Nanobody designs against Salmonella serine acetyltransferase

The starting design was a 120-residue nanobody modelled against Salmonella serine acetyltransferase, possibly a single domain of the enzyme. All structures and changes in binding described here came from calculation, not experiment.

Target sequence: MDIPHHMGIVITKKARIGCNLSLKQNTTVGNKQGLKEDDFIIIGNNVDIGANTCIIGSITIGDNVTIGAMSFVNKSIPANSIYITKKTSEVIPVINHKKWD

Starting nanobody: EVQLVESGGGLVQPGGSLRLSCAASGFRVSEYDLAWFRQAPGKEREFVAESIDGEGENYGASVVGRFTMSRDDSKNTVYLQMNSLRAEDTAVYYCAAKDSSSTGNEFPYWGQGTLVTVSS

Residues are numbered sequentially along each chain, without an antibody scheme. The nanobody lay along a target loop and the strand after it. Its Glu55, Glu57, Tyr59 and Ala61 made backbone hydrogen bonds with target Lys86, Ile84, Ile82 and Asn80, respectively. Asp33 in CDR1 formed a salt bridge with target Lys75, while CDR3 met target Lys75, Ser76 and Pro78. Framework residues Phe47 and Val64 rested on target Pro78 and Ile82. Each design was built from and compared with the baseline, the best design up to that point.

The first design changed Glu55 to Asp in CDR2 and Asn105 to Phe in CDR3, and was predicted to bind better. Asp55 kept the backbone bond to target Lys86. Asn105 had lain against target Ser76 and Pro78, whereas Phe105 rested on the proline alone. Aromatic rings pair well with proline, which may explain the gain, though neither change was tested separately. Both entered the baseline.

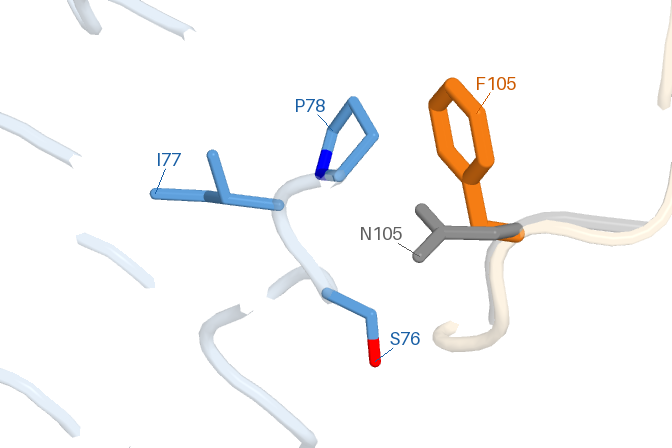
Asn105 to Phe near target Ser76, Ile77 and Pro78, with the old side chain gray, the new one orange and target residues blue. Here and below, any dashes link polar atoms that lie close in one sampled model; only those that persist from model to model count as bonds in the text.

Changing Gly56 to Val in CDR2 sharply decreased predicted affinity. The glycine had only grazed target Tyr83 and Ile84, and the variant could not be placed reliably, leaving no contacts to explain the loss.

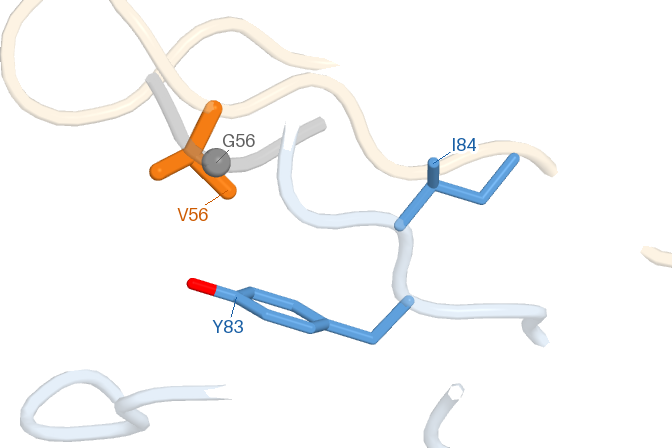
Gly56 to Val, laid onto the earlier design's pose, beside target Tyr83 and Ile84.

Phe105 to Pro was strongly disfavored by the calculation, and no dependable binding mode emerged. Proline removed the aromatic ring that had covered target Pro78, and its rigid backbone may also have distorted CDR3.

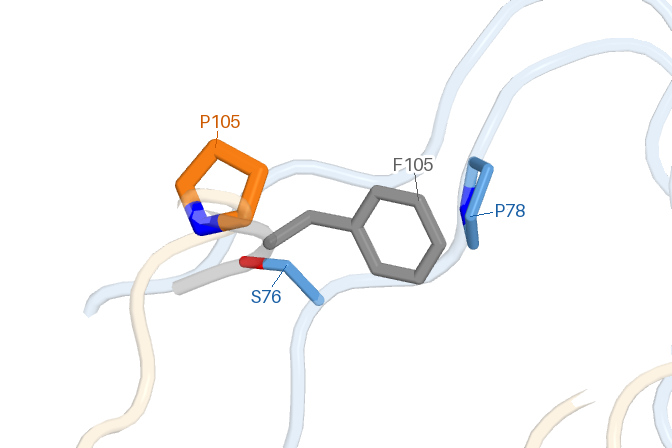
Phe105 to Pro near target Ser76 and Pro78.

A design combining Gly56 to Val with Phe105 to Thr was predicted to bind worse. This time the valine settled against target Tyr83 and Thr85, so it could be accommodated. Thr105 touched target Ser76 and Pro78, but with less nonpolar surface than Phe. The cost could not be assigned to either change.

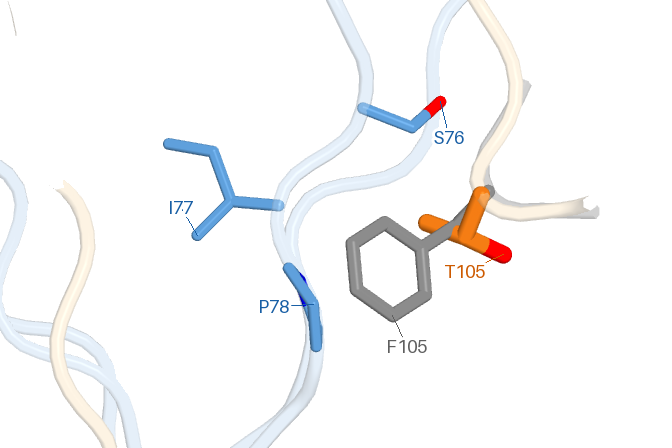
Phe105 to Thr beside target Ser76, Ile77 and Pro78.

Glu57 to Leu, in CDR2, was predicted to be neutral. Leucine gave up the salt bridge with target Lys86 but still lay against that residue and kept the backbone bond to target Ile84. The charge pair apparently added little that nonpolar contact could not supply. The baseline kept Glu57.

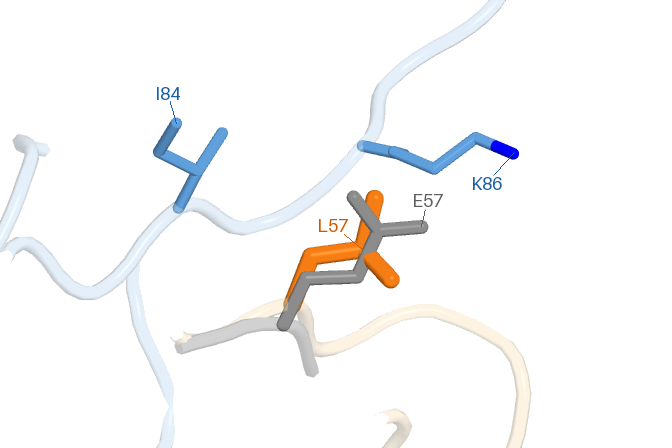
Glu57 to Leu with target Ile84 and Lys86.

With Asp55 to Glu and Ser100 to Asp, predicted affinity fell steeply. The old residues had made backbone hydrogen bonds to target Lys86 and Lys75, respectively, and the variant found no convincing position. Since Glu55 had been accommodated in the starting design, Asp100 in CDR3 was the likelier cause, even though an acid near a lysine might seem attractive.

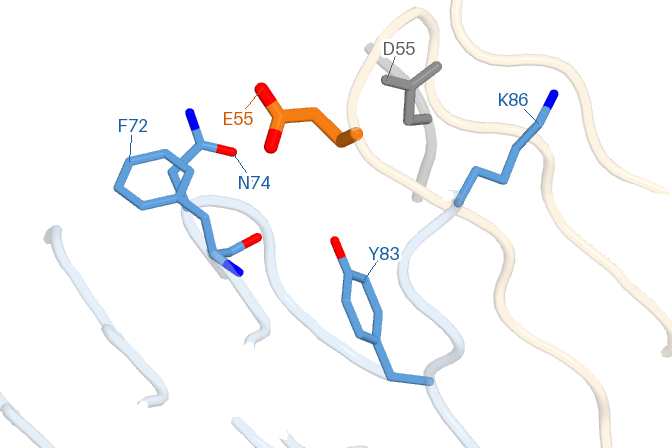
Asp55 to Glu near target Phe72, Asn74, Tyr83 and Lys86.

Ser102 to Phe together with Phe105 to Trp was predicted to bind much worse. Ser102 had been at the edge of target Lys75, and Phe105 on target Pro78. Two bulkier side chains may have crowded CDR3, but the modelled complex was too uncertain to show this.

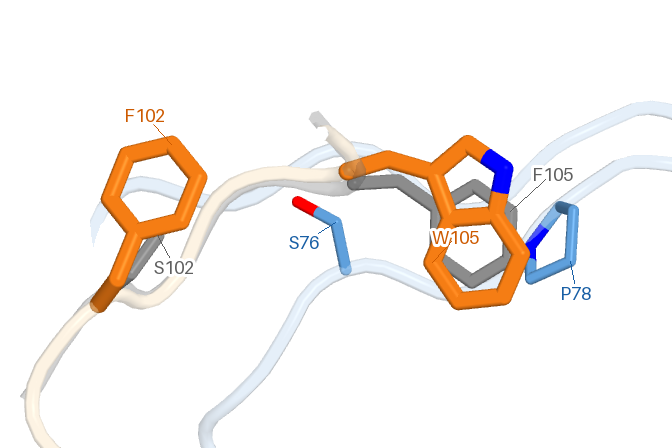
Phe105 to Trp and Ser102 to Phe, with target Ser76 and Pro78.

Asn58 to Ile, in CDR2, increased predicted affinity. The asparagine had only brushed the target surface around Ser76, Ile77, Pro78, Ile82 and Tyr83. Isoleucine packed against target Ile77, Pro78 and Tyr83, suggesting that this largely hydrophobic patch preferred a nonpolar partner to an amide. The gain belonged to this one change, and Ile58 joined the baseline.

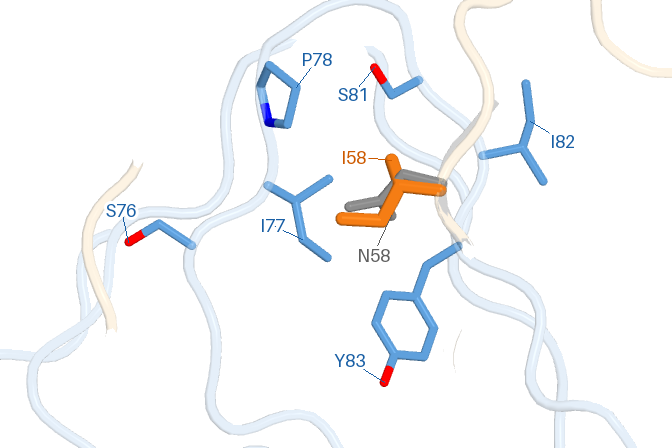
Asn58 to Ile among target Ser76, Ile77, Pro78, Ser81, Ile82 and Tyr83.

Ile52 to Leu in CDR2, paired with Ser102 to Asp in CDR3, was favored by the calculation. Leucine kept isoleucine's contacts with target Lys75 and Tyr83. Ser102 had by then made a backbone hydrogen bond to target Lys75, whereas Asp102 hardly reached it. Elsewhere in the nanobody, Asp53 gained a salt bridge with that lysine and Thr103 packed against it. The benefit may therefore have come from a rearrangement around the lysine, though neither change could be credited alone. Both were carried forward.

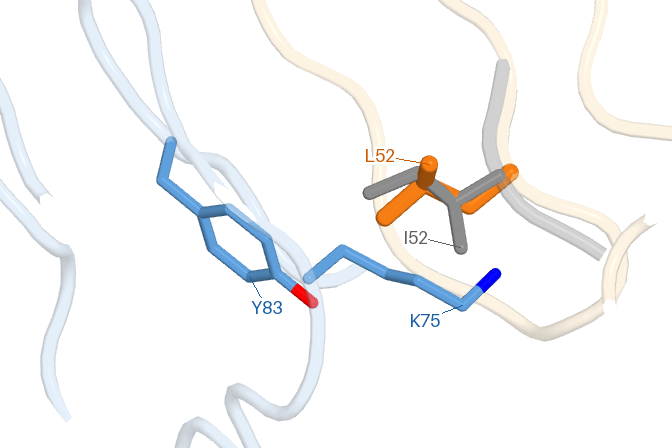
Ile52 to Leu with target Lys75 and Tyr83.

On this new baseline, Glu57 to Leu left predicted affinity about the same. Again the salt bridge with target Lys86 disappeared, while packing on it and the backbone bond to target Ile84 survived. The change was not kept.

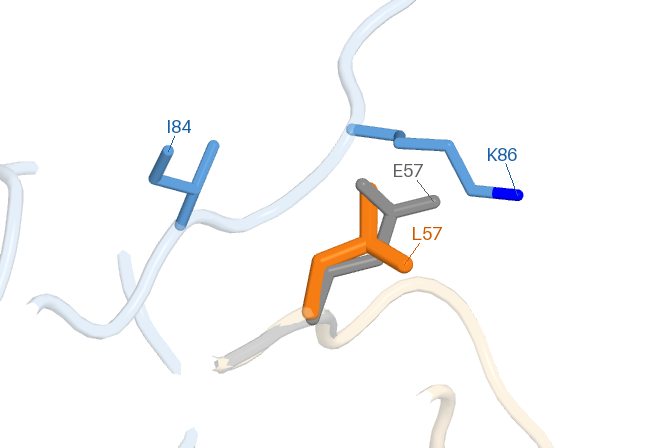
Glu57 to Leu beside target Ile84 and Lys86.

Gly104 to Ser with Phe105 to Thr was predicted to be neutral, and the baseline stood. Position 104 stayed in marginal contact with target Ser76, while Thr105 leaned on that serine instead of target Pro78. In this setting the aromatic ring appeared dispensable, perhaps because the nanobody's Phe47 also covered the proline.

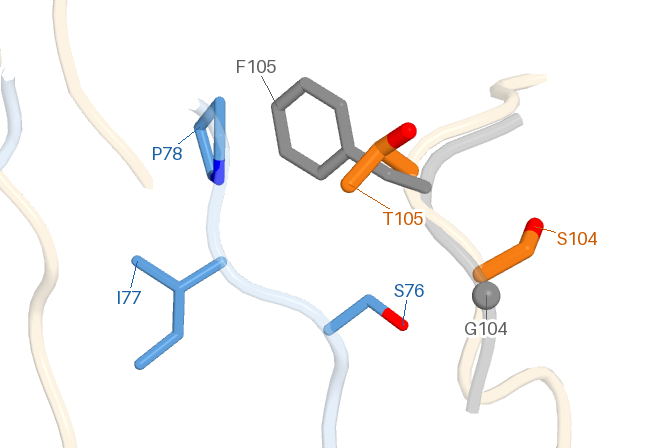
Phe105 to Thr and Gly104 to Ser near target Ser76, Ile77 and Pro78.

Asp53 to Asn, in CDR2, made no clear difference to predicted binding and was not adopted. The uncharged amide lost the salt bridge with target Lys75 and found no lasting contact in its place. That bridge thus seemed to contribute little, possibly because the nanobody's Asp33 already paired with the lysine.

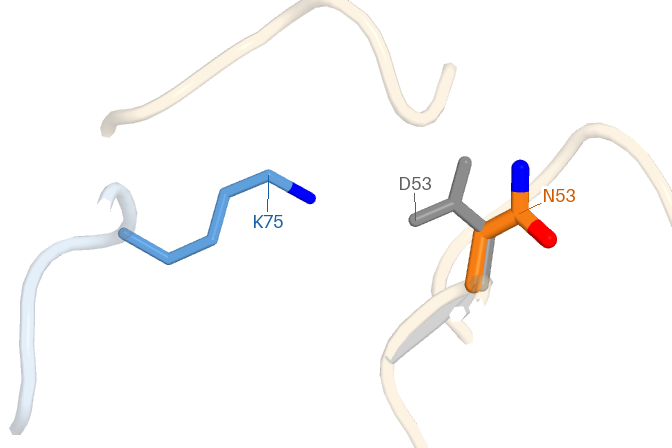
Asp53 to Asn near target Lys75.

Asp53 to Glu with Ile58 to Arg was predicted to be highly deleterious. Glu53 lost the bridge to target Lys75. Arg58 still touched target Ile77 and Tyr83, reached Lys75 and hydrogen-bonded to the backbone of Lys75 and Ser76. The nanobody's Asp33 gained packing on that lysine, but Leu52 lost target Tyr83. Since removing the bridge alone had been neutral, arginine was the likelier cause: a positive charge in a hydrophobic patch beside a lysine could cost more than its hydrogen bonds returned.

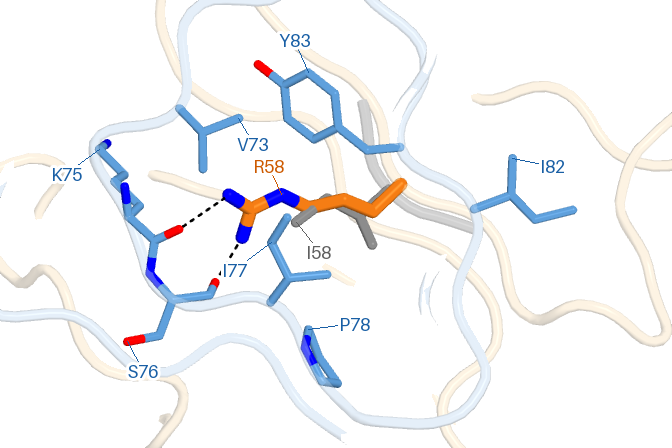
Ile58 to Arg among target Lys75, Ser76, Ile77, Pro78 and Tyr83.

Gly56 to Val, made on the current baseline, was predicted to be neutral and was not kept. Valine pressed against target Tyr83 and Thr85, which glycine had only skimmed, but the nanobody lost the contact of Leu52 with Tyr83 and the bridge from Asp53 to target Lys75. These effects may have cancelled. The contrast with the earlier steep loss suggested that the effect of valine depended on the rest of the nanobody.

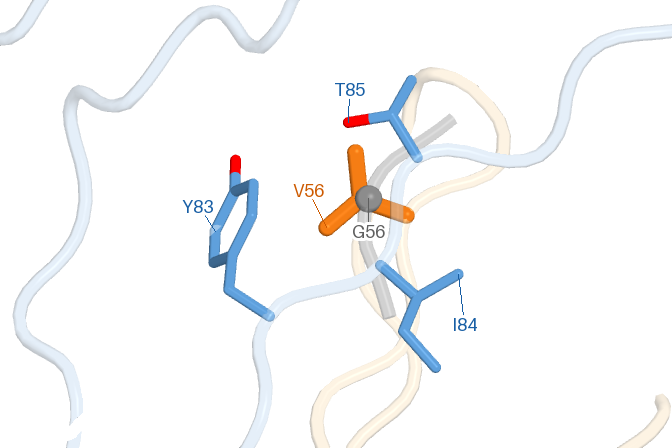
Gly56 to Val with target Tyr83, Ile84 and Thr85.

Arg28 to Ser in CDR1, combined with Glu57 to Leu, was neither favored nor disfavored by the calculation. Neither residue at position 28 engaged the target consistently. Leu57 once more kept the backbone bond to target Ile84 and the packing on Lys86, without the salt bridge. The baseline was unchanged.

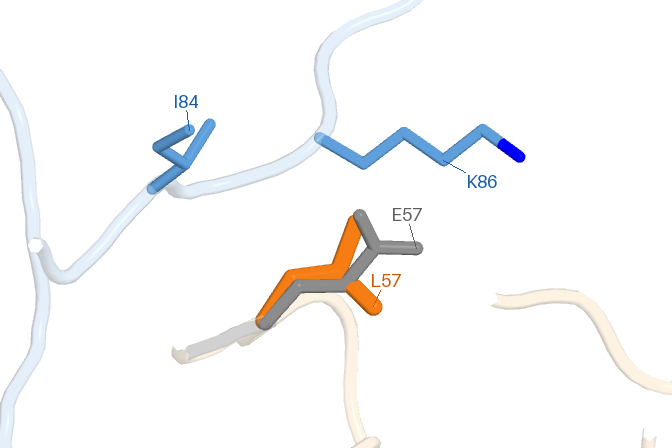
Glu57 to Leu against target Ile84 and Lys86.

Asp53 to His with Tyr59 to Pro decreased predicted affinity. Histidine lost the bridge to target Lys75. Pro59 retained a backbone bond to target Ile82 and packing on Ile84, and added packing on Ile82, so the contacts did not readily explain the loss. Proline lacks a backbone NH and may have strained the pairing with the target strand, but it was not tested alone.

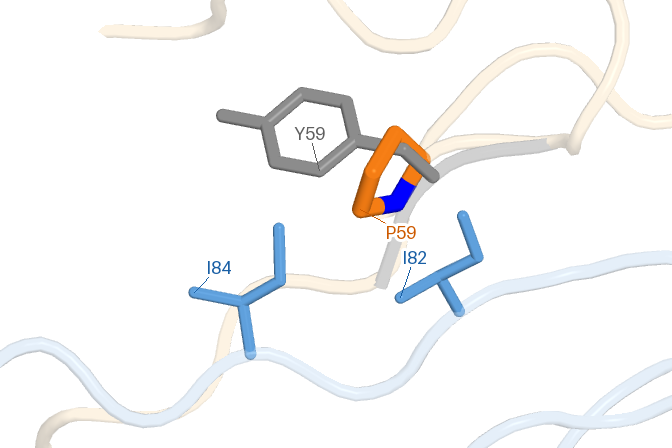
Tyr59 to Pro beside target Ile82 and Ile84.

The design with Asp33 to Ile and Leu52 to Tyr was predicted to bind worse. Ile33 replaced a salt bridge to target Lys75 with nonpolar contact. Tyr52 kept leucine's partners, added target Val73 and hydrogen-bonded to the backbone of target Asn74 and Lys75. The nanobody's Ile58 regained contact with target Pro78, and its Lys98 no longer sat close to the like charge of Lys75. A loss despite these gains suggested that Asp33 mattered, although tyrosine's bulk could also have been responsible.

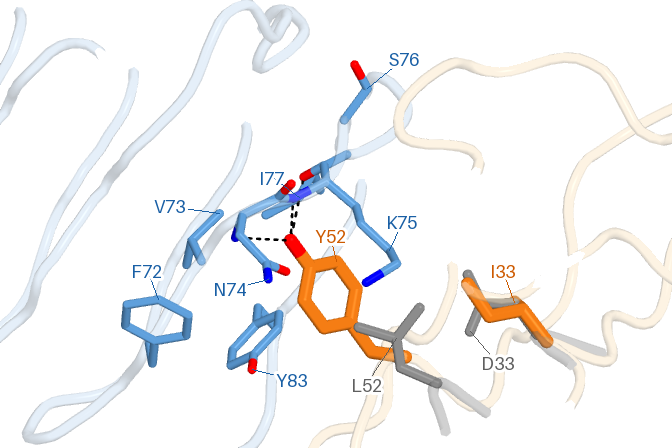
Leu52 to Tyr and Asp33 to Ile near target Val73, Asn74, Lys75 and Tyr83.

Gly56 to Ile with Gly104 to Gln was predicted to bind about as well as the baseline, which was retained. Like valine, Ile56 packed on target Tyr83 and Thr85 while the nanobody's Leu52 lost Tyr83 and Asp53 lost its salt bridge. Gln104 reached the backbone of target Ser58 with a hydrogen bond, without any evident net benefit.

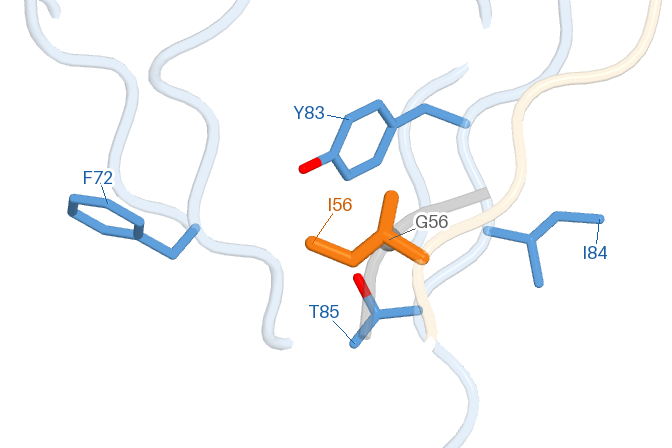
Gly56 to Ile near target Phe72, Tyr83, Ile84 and Thr85.

Asp55 to Ile with Ile58 to Val was disfavored by the calculation. Ile55 preserved the backbone bond to target Lys86 but removed a negative charge near it. The shorter Val58 held target Tyr83 but no longer reached Ile77, and the nanobody's Asp53 lost its bridge. Poorer filling of the hydrophobic patch was a plausible cause, though the two changes were not separated.

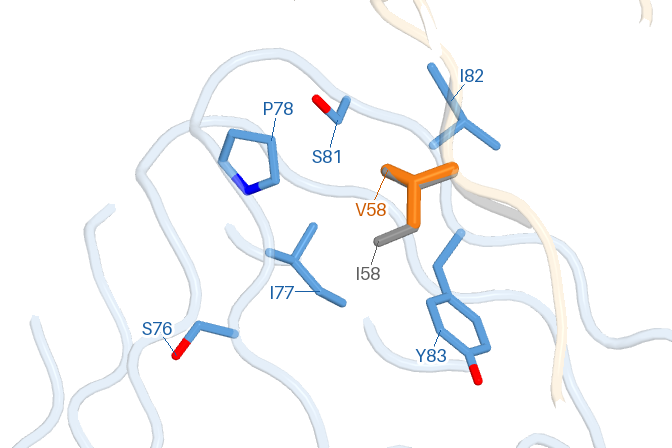
Ile58 to Val near target Ile77, Pro78 and Tyr83.

The best design overall carried Ile52 to Leu, Glu55 to Asp, Asn58 to Ile, Ser102 to Asp and Asn105 to Phe. It was predicted to bind much better than the starting nanobody, with moderate confidence in the modelled interface.

Final nanobody: EVQLVESGGGLVQPGGSLRLSCAASGFRVSEYDLAWFRQAPGKEREFVAESLDGDGEIYGASVVGRFTMSRDDSKNTVYLQMNSLRAEDTAVYYCAAKDSSDTGFEFPYWGQGTLVTVSS

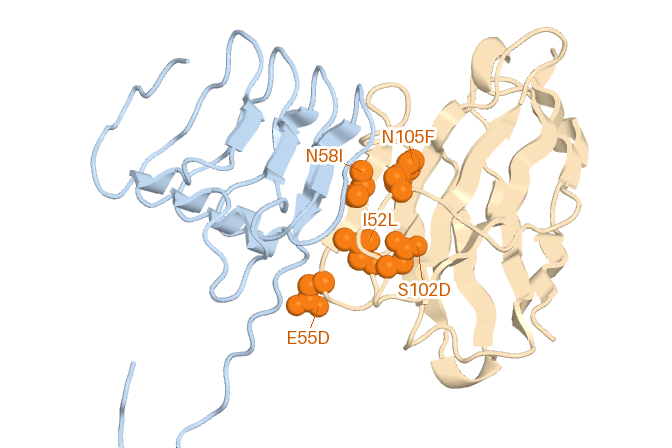
The whole final complex, with the target pale blue, the nanobody pale orange and side chains that differ from the start as orange spheres.

The predictions favored a binder that followed the target from Asn80 to Lys86, with backbone hydrogen bonds from positions 55, 57, 59 and 61. The clearest side-chain preference was at nanobody position 58, for a hydrophobic residue such as Ile, long enough to reach both target Ile77 and Tyr83. Around target Lys75, the best combination was Asp33, an aliphatic residue at 52, and CDR3 with Ser100, Asp102 and Thr103. Target Pro78 was covered by Phe47 and Phe105, although Thr105 was tolerated in one setting. The salt bridges from positions 53 and 57 appeared optional, and enlarging Gly56 never brought a predicted gain.

The calculations argued against proline at 105 and, less directly because the changes came in pairs, against Arg or Val at 58, Pro at 59, Asp at 100, large aromatics at both 102 and 105, and Ile33 with Tyr52. Extra contacts alone did not raise predicted affinity, and the best-supported gain came from matching a nonpolar side chain to a nonpolar patch.